Substitutions in a minibinder against a Saccharopolyspora erythraea FMN-binding protein

The surface covered by the binder ran from a positively charged patch, across exposed strands and neighbouring loops, to a helix rich in alanine and leucine. It belonged to the pyridoxamine 5'-phosphate oxidase-related, FMN-binding protein of Saccharopolyspora erythraea.

Target sequence: MDKVTRILADSRYLLLTTFRRNGKPVPTPVWVVGDGGSLAVWSDAESGKVKRIRREPGVELAPCDALGNPRGEPVRGRATVLDPFELERVQRLLTRKYGLAGRAYLAANRLRRDRPEMVAVSITVGG

Starting binder, 90 residues: MEEEREEERRRIRRVFDRLLSDFLDIVAPLVREYYGFDEERIKRAKEKIRKEARELRAILENNPDAVPDDDSLKSRFNQYLFDRIPEILE

Backbone model:
């Protein structure tokens, strides 16, 4: 139903903007998938964007290219880090959308020596 | 400030080169398992990835506001290269 959420979910990349304590925006292009009436993103649990979301769930969202150049006006959203049990579901959605590239990315995280812990982030437009 | 922009370019170069080195260490098992490459193709794959990565690094060095911290840089590195791998390896 929500047209804006569908447009964002169908975009190859989402420009996800999180905010520092002083209000300074930090834009990051991310892979994105539709998840029911919301969006889902997969990210490193120790990343700055996840830390910023835990403190300040208000975000800005726009479609973008691979380099993060926005392709539309940003909209407001609200981001929530999902329970670890949701991670496998979100990973399946992402591999369905991104195919072999998605499966390779998941495999690369297992092959890396530090093996980063990952989380899923749910994003609703509006918020 | 010109000094701040040069410091940002140095940060981008340093972090990016570290990310690339770490990625190249896993390219062989990754492309062997998921793309079925033999050793000669793996060697060529690493060269193509290095070339593509150098181009991305140059773009980011010329636009440091796109990568204001190390997390945003890591995100752009991973998303760009992984999405481009099938095309790079053709």
């Amino acid at each position: 139903m929500d047209k804006v959420t569908r447009i964002l979910a169908d975009s190859r990349y989402l420009l996800l903007t999180t905010f520092r304590r002083n209000g300074k925006p930090v834009p990051t292009p991310v892979w994105v998938v539709g998840d029911g009436g919301s969006l889902a993103v997969w990210s490193d649990a120790e990343s700055g964007k996840v830390k910023r979301i835990r403190r300040e769930p208000g975000v800005e969202l726009a479609p973008c290219d691979a380099l993060g150049n926005p392709r539309g006006e940003p909209v407001r959203g609200r981001a929530t880090v999902l329970d670890p049990f949701e991670l496998e579901r979100v990973q399946r959605l992402l591999t369905r959308k991104y195919g072999l590239a998605g499966r390779a990315y998941l495999a690369a995280n297992r092959l890396r020596r530090d093996r980063p812990e990952m989380v899923a982030v749910s994003i609703t437009v509006g918020g | 400030m010109e000094e701040e922009r040069e410091e940002e370019r140095r940060r981008i170069r340093r972090v990016f080169d570290r990310l690339l080195s770490d990625f190249l260490d896993i390219v062989a098992p990754l492309v062997r398992e998921y793309y079925g490459f033999d050793e000669e193709r793996i060697k060529r794959a690493k060269e193509k990835i290095r070339k593509e990565a150098r181009e991305l690094r140059a773009i980011l060095e010329n636009n440091p506001d796109a990568v204001p911290d190390d997390d945003s840089l890591k995100s752009r590195f991973n998303q760009y290269l992984f999405d481009r791998i099938p095309e790079i390896l053709e």

All structures and effects on binding were computed, not measured.

At the start, binder helix 3 made most of the contacts. Its D71 paired with target K49 and R52, Q79 lay against target V30 and W31, F82 nestled among target W31, A104, Y105 and A108, and D83 met target R12 and Y13. Binder helix 1 covered the target's nonpolar helix around L111. Each step modified the incumbent, meaning the best design so far, and substitutions were carried forward only when the variant replaced it.

Step 1. D22A+Y35F was predicted to improve binding greatly and became the incumbent. Position 22 had no steady target contact in either form, and F35 leaned on target L100 as the tyrosine had. Elsewhere, binder I85 and P86 gained contact with target A104 and L100, respectively. Better nonpolar coverage may have helped, but neither substitution could be credited alone.

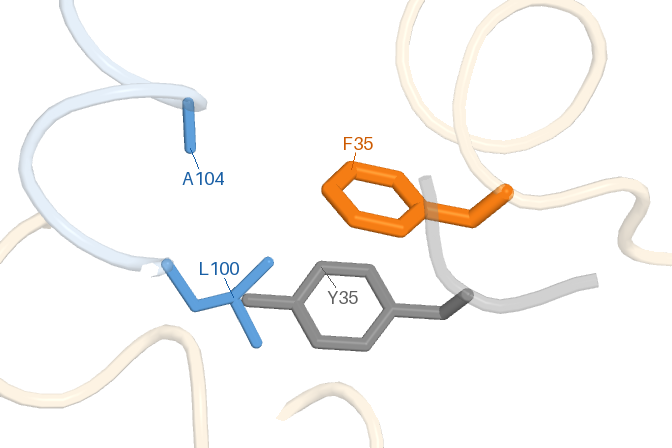
Y35F beside target L100 and A104, with the old side chain gray, the new one orange and target residues blue. Only one of the repeated predictions is pictured each time, with dashes for its possible hydrogen bonds; a bond that most other predictions lack is treated as absent in the text.

Step 2. E33V+R76I+Q79N came out ahead in the prediction and was carried forward. I76 traded arginine's hydrogen bond to the backbone of target L67 for packing against that leucine, while staying on target P29, plausibly a good match for this nonpolar spot. N79 left target V30 and W31 but hydrogen-bonded to the target's P29 backbone. V33 made no lasting contact.

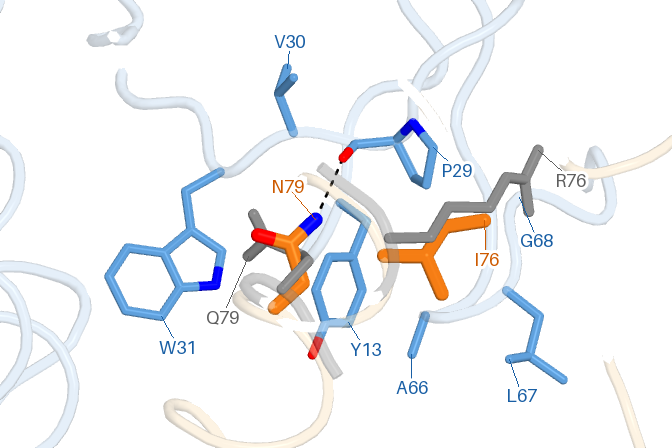
Q79N and R76I with target Y13, P29, V30, W31 and L67.

Step 3. L30M+Y80W+I85S was a far poorer predicted binder. M30 still met target A104, and position 80 remained at the fringe, but S85 lost isoleucine's contact with that same alanine. Placing a small polar group over a nonpolar helix may have contributed.

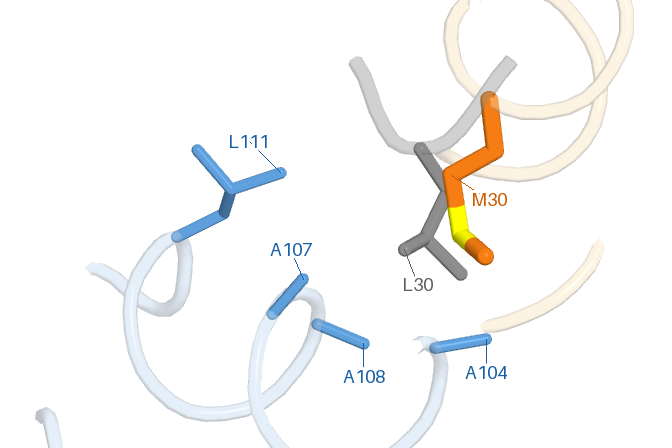
L30M with target A104, A107, A108 and L111.

Step 4. P29R+D83E outperformed the incumbent in silico and replaced it. R29 kept proline's contact with target L111, hydrogen-bonded to its backbone and lay against target R113 despite their like charges. E83 preserved the salt bridge to target R12 and the hydrogen bond to target Y13, and also rested against that tyrosine. Longer reach may have helped at either position.

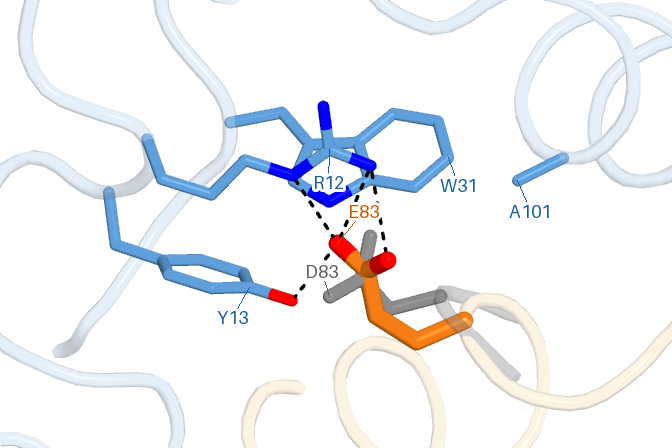
D83E with target R12, Y13, W31 and A101.

Step 5. I26T+R29P was predicted to impair binding. The smaller T26 touched target A108 but no longer R112, and the restored proline could not donate arginine's hydrogen bond to target L111. Binder D25 also lost its salt bridge to target R113, suggesting a looser hold by helix 1.

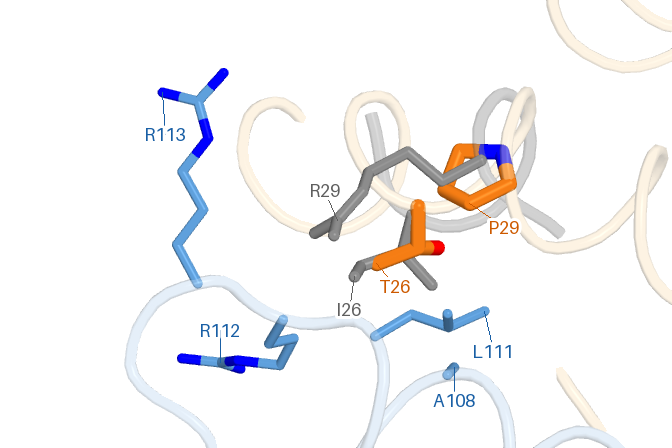
I26T and R29P with target A108, L111, R112 and R113.

Step 6. I26W+D71S+F82S came out far behind in the prediction. The variant could not be placed reliably on the target, so its contacts were unknown. Serines removed both the charge facing target K49 and R52 and the ring against target A104, Y105 and A108, probably costly losses, though the bulky W26 could have contributed.

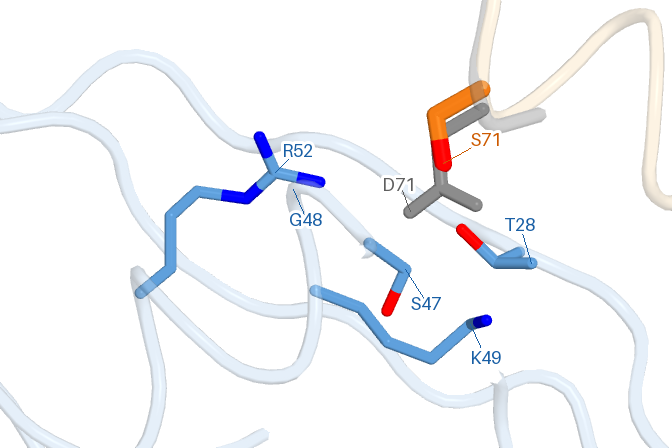
D71S with target T28, S47, G48, K49 and R52.

Step 7. D25N+N78H+F82L was predicted to be severely damaging. Neutral N25 lost the salt bridge to target R113, and H78 lost asparagine's hydrogen bond and packing with target Y105. L82 touched target W31 and Y105 but left A104 and A108, perhaps because leucine lacks the breadth of an aromatic ring.

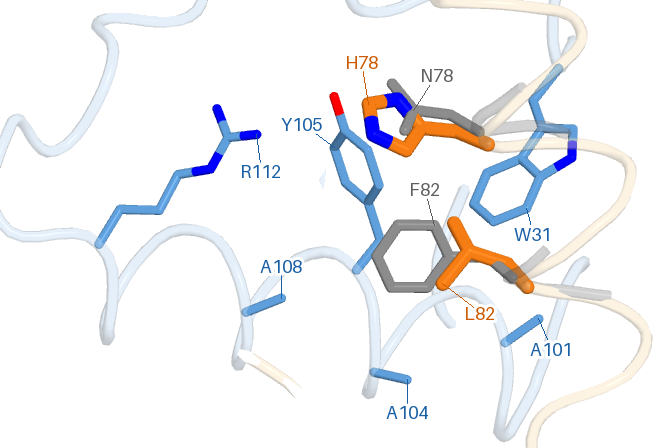
F82L and N78H with target W31, A104, Y105, A108 and R112.

Step 8. D71Q+S72T underperformed by a wide margin in silico. D71 had formed salt bridges with target K49 and R52 and accepted backbone hydrogen bonds from target G48 and K49. Q71 managed only a hydrogen bond to that arginine. T72 kept the bond to the target's P27 backbone but lost the one to T28. The missing charge seemed the likelier cause.

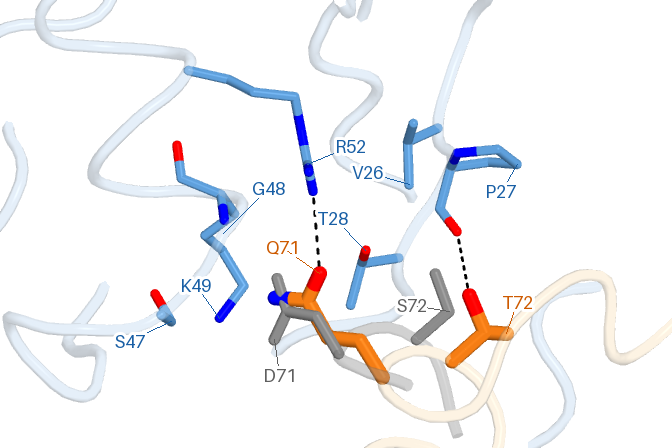
D71Q and S72T with target P27, T28, G48, K49 and R52.

Step 9. D25S+F82W was predicted to be tolerated, with no clear gain, so the incumbent stayed. W82 retained phenylalanine's contacts with target A104, Y105 and A108 and added W31, while S25 gave up the salt bridge to target R113. The site apparently had room for a larger ring, although opposing effects might have cancelled.

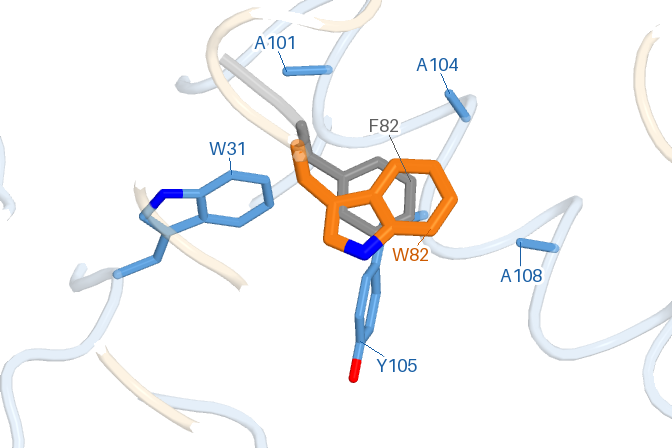
F82W with target W31, A101, A104, Y105 and A108.

Step 10. R29E+S72A was predicted to impair binding sharply. A negative charge might have seemed suited to target R113, yet E29 found no steady partner and lost arginine's hold on target L111. A72, lacking a hydroxyl, gave up the hydrogen bonds to target P27 and T28. Either loss could have mattered, as could binder D71 parting from target R52.

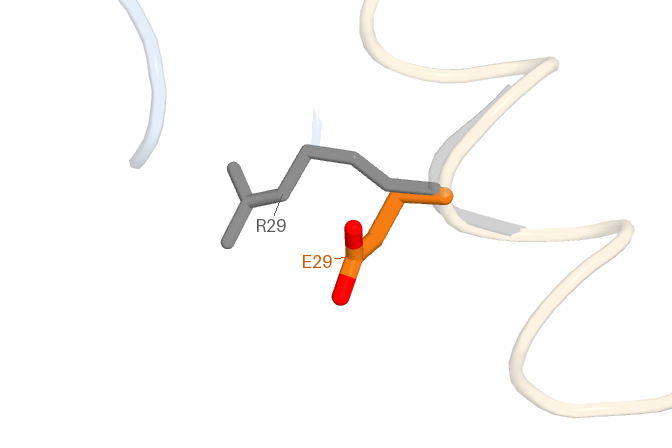
R29E, with the old binder laid onto the new pose and no target residue near enough to draw.

Step 11. S75T+Y80E gave a much poorer predicted binder. T75 settled against target T28, which serine had only grazed, whereas E80 lost tyrosine's packing with target L67. A carboxylate was probably ill suited beside that leucine, though threonine's branch may also have disturbed the fit.

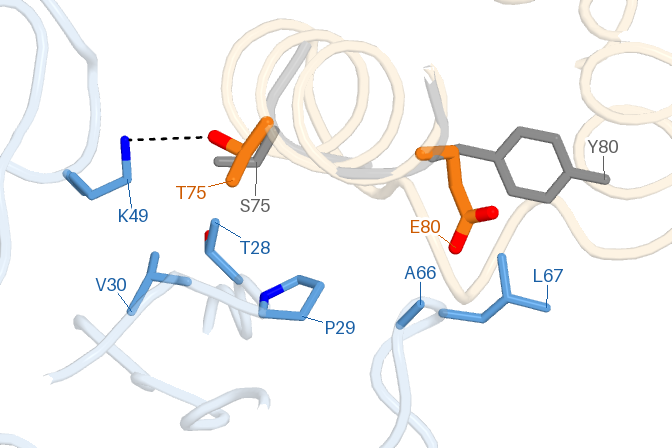
S75T and Y80E with target T28, P29, A66 and L67.

Step 12. I26M+Y34M+S72M came out behind in the prediction. M26 kept target A108 but lost R112, and M34 lost a faint contact with target A107. M72 lay against target P27 and P29 in place of serine's hydrogen bonds, and this packing apparently did not offset the combined losses.

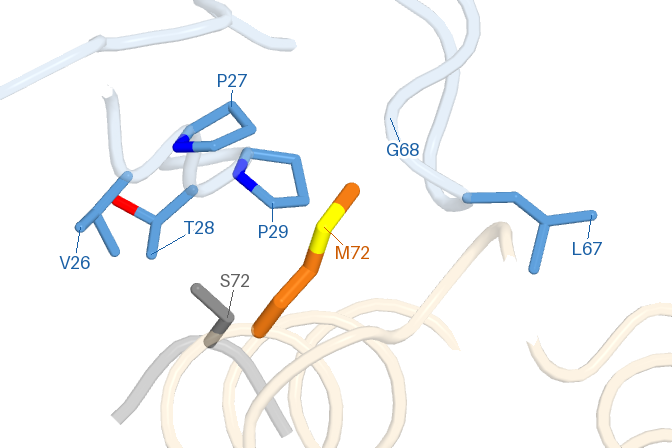
S72M with target V26, P27, T28, P29 and L67.

Step 13. L30I+L56F+N78V heavily underperformed in silico. I30 kept target L111 but lost A107 and A108, while F56 made fuller contact with target L67. V78 touched target W31 and Y105 but could not reproduce asparagine's hydrogen bond to the tyrosine. Isoleucine and valine branch close to the backbone, which may have suited these helical positions poorly.

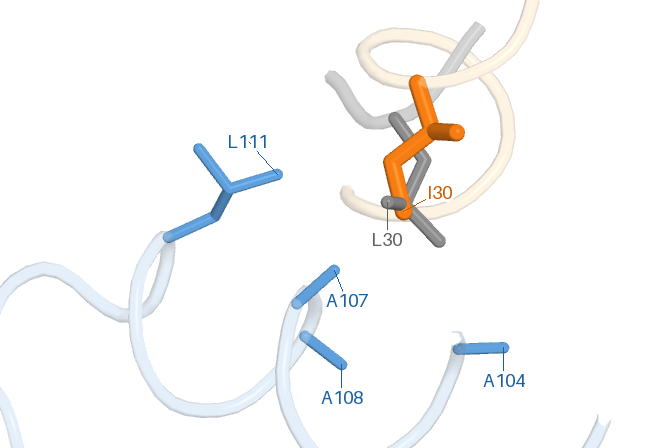
L30I with target A104, A107, A108 and L111.

Step 14. D71T+E83K was predicted to be highly damaging, and no trustworthy bound arrangement emerged. The incumbent's D71 had paired with target K49 and R52, and its E83 with target R12. Neutralizing one acid and reversing the other's charge presumably undid that complementarity.

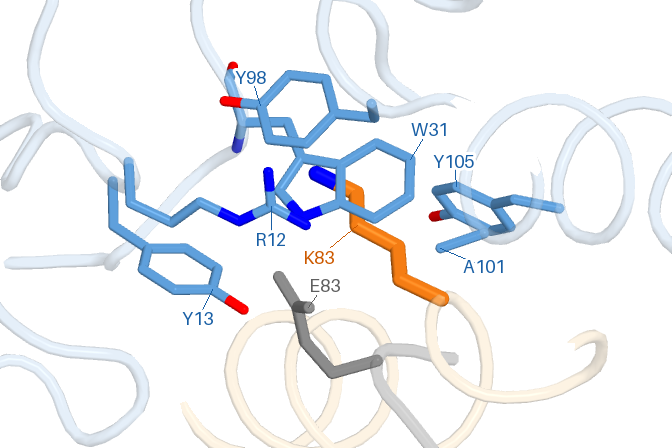
E83K, with the variant laid onto the earlier design's pose, near target R12, Y13 and W31.

Step 15. E52K+N79Q+P86A was predicted to be advantageous and became the incumbent. The restored Q79 kept target Y13 and the bond to the target's P29 backbone, and exchanged a bond to target A66 for packing with V30 and W31 and a bond to the W31 backbone. Position 52 still had no steady contact, and A86 only brushed target L100, where proline had rested. Glutamine's reach was a plausible, unisolated explanation.

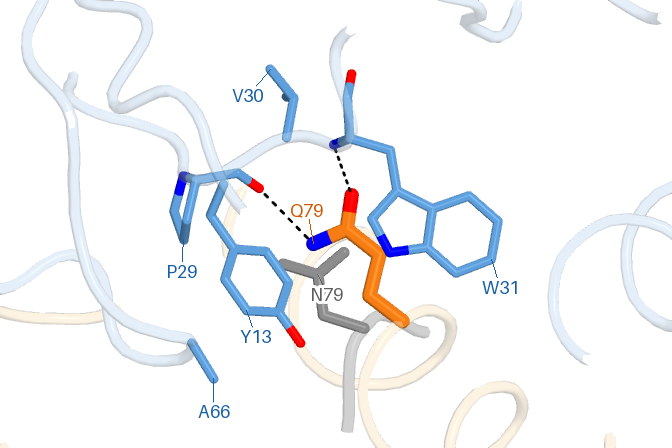
N79Q with target Y13, P29, V30, W31 and A66.

Step 16. L56M+S72T came out about level in the prediction and was not kept. Neither residue at 56 steadily engaged the target. T72 hydrogen-bonded to target T28 and leaned on it, but lost the bond to target P27. This tolerance pointed to D71Q as the main liability in step 8.

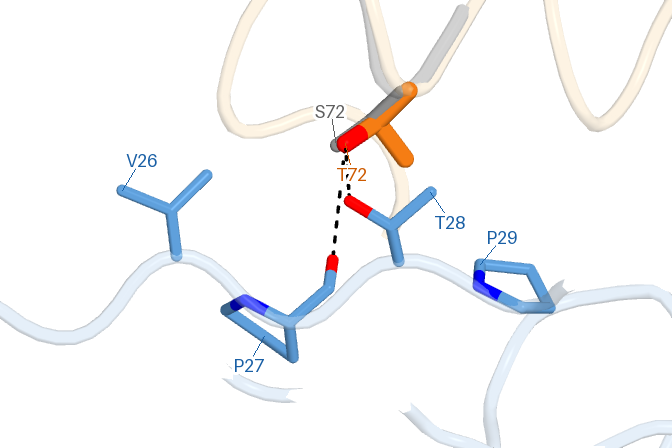
S72T with target V26, P27, T28 and P29.

Step 17. I59F+E83V was a far poorer predicted binder. F59 met target L67 just as isoleucine had. V83, however, lost the salt bridge to target R12 and the hydrogen bonds to target Y13 and W31. A short hydrocarbon side chain cannot sustain such a network, which probably explained much of the decline.

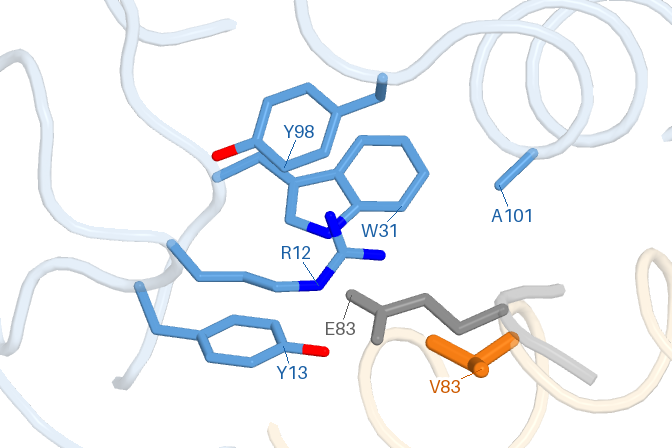
E83V with target R12, Y13, W31, Y98 and A101.

Step 18. R29K+Y34F+E83P was predicted to impair binding greatly. K29 kept the positive charge but lost the backbone bond to target L111, and F34 slipped off that leucine. P83 retained only the contact with target A101. Besides removing glutamate's polar interactions, proline may have strained helix 3.

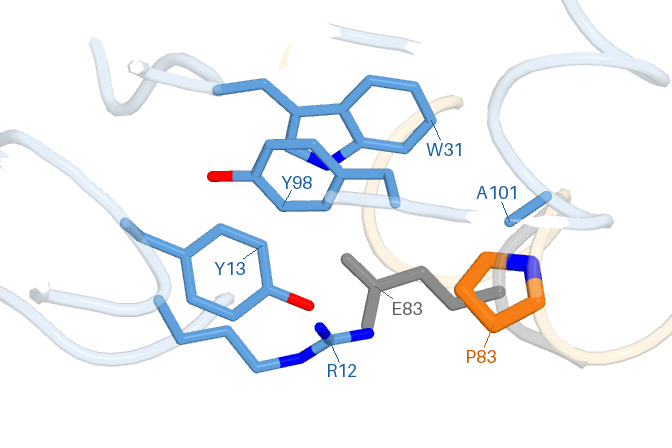
E83P with target R12, Y13, W31, Y98 and A101.

Step 19. I26F+S72A+F82D fell far behind in the prediction, leaving no dependable model of its contacts. D82 would have put a charge where phenylalanine had covered target A104, Y105 and A108, and burying an unpaired charge is costly. Losing the hydroxyl at 72 and adding bulk at 26 may have compounded this.

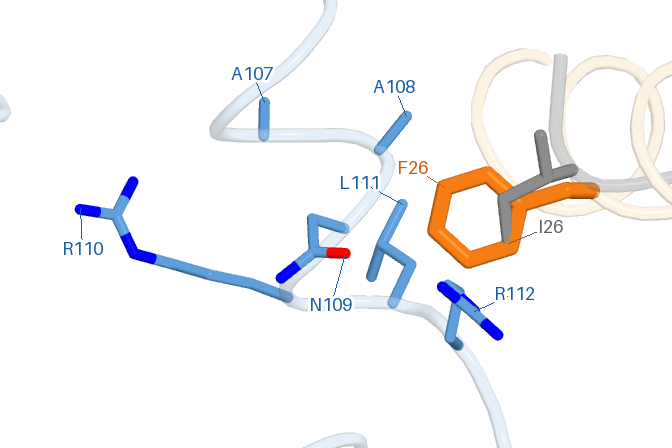
I26F, with the variant laid onto the earlier design's pose, near target A108, L111 and R112.

The best design overall came from step 15 and was a far better predicted binder than the start. It carried D22A+P29R+E33V+Y35F+E52K+R76I+D83E+P86A, with position 79 back at glutamine.

Final sequence: MEEEREEERRRIRRVFDRLLSAFLDIVARLVRVYFGFDEERIKRAKEKIRKKARELRAILENNPDAVPDDDSLKSIFNQYLFERIAEILE

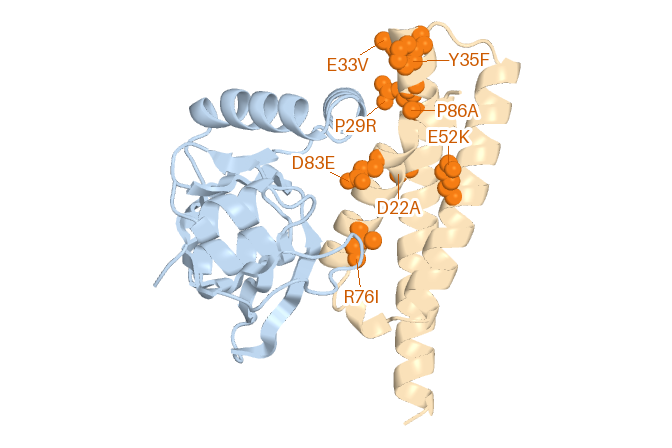
The final complex, with the target pale blue, the binder pale orange and side chains that differ from the start as orange spheres.

The predictions favored a binder with an acid near each end of helix 3: D71 for target K49, R52 and the adjoining backbone, and E83 for target R12, Y13 and W31. Between them, they favored a small hydroxyl side chain at 72 and glutamine at 79 along the target strand, isoleucine at 76 against target P29 and L67, and asparagine at 78 for target Y105. The target's nonpolar helix was best matched by phenylalanine or tryptophan at 82 and by hydrophobic I26, L30 and I85, with binder R29 reaching the backbone of target L111.

The predictions disfavored designs that removed either acid, placed a small or charged residue at 82, put glutamate at 29 or 80, or gave up hydrogen bonding at 72 or 78. Because substitutions always came in groups, each of these preferences remained an inference.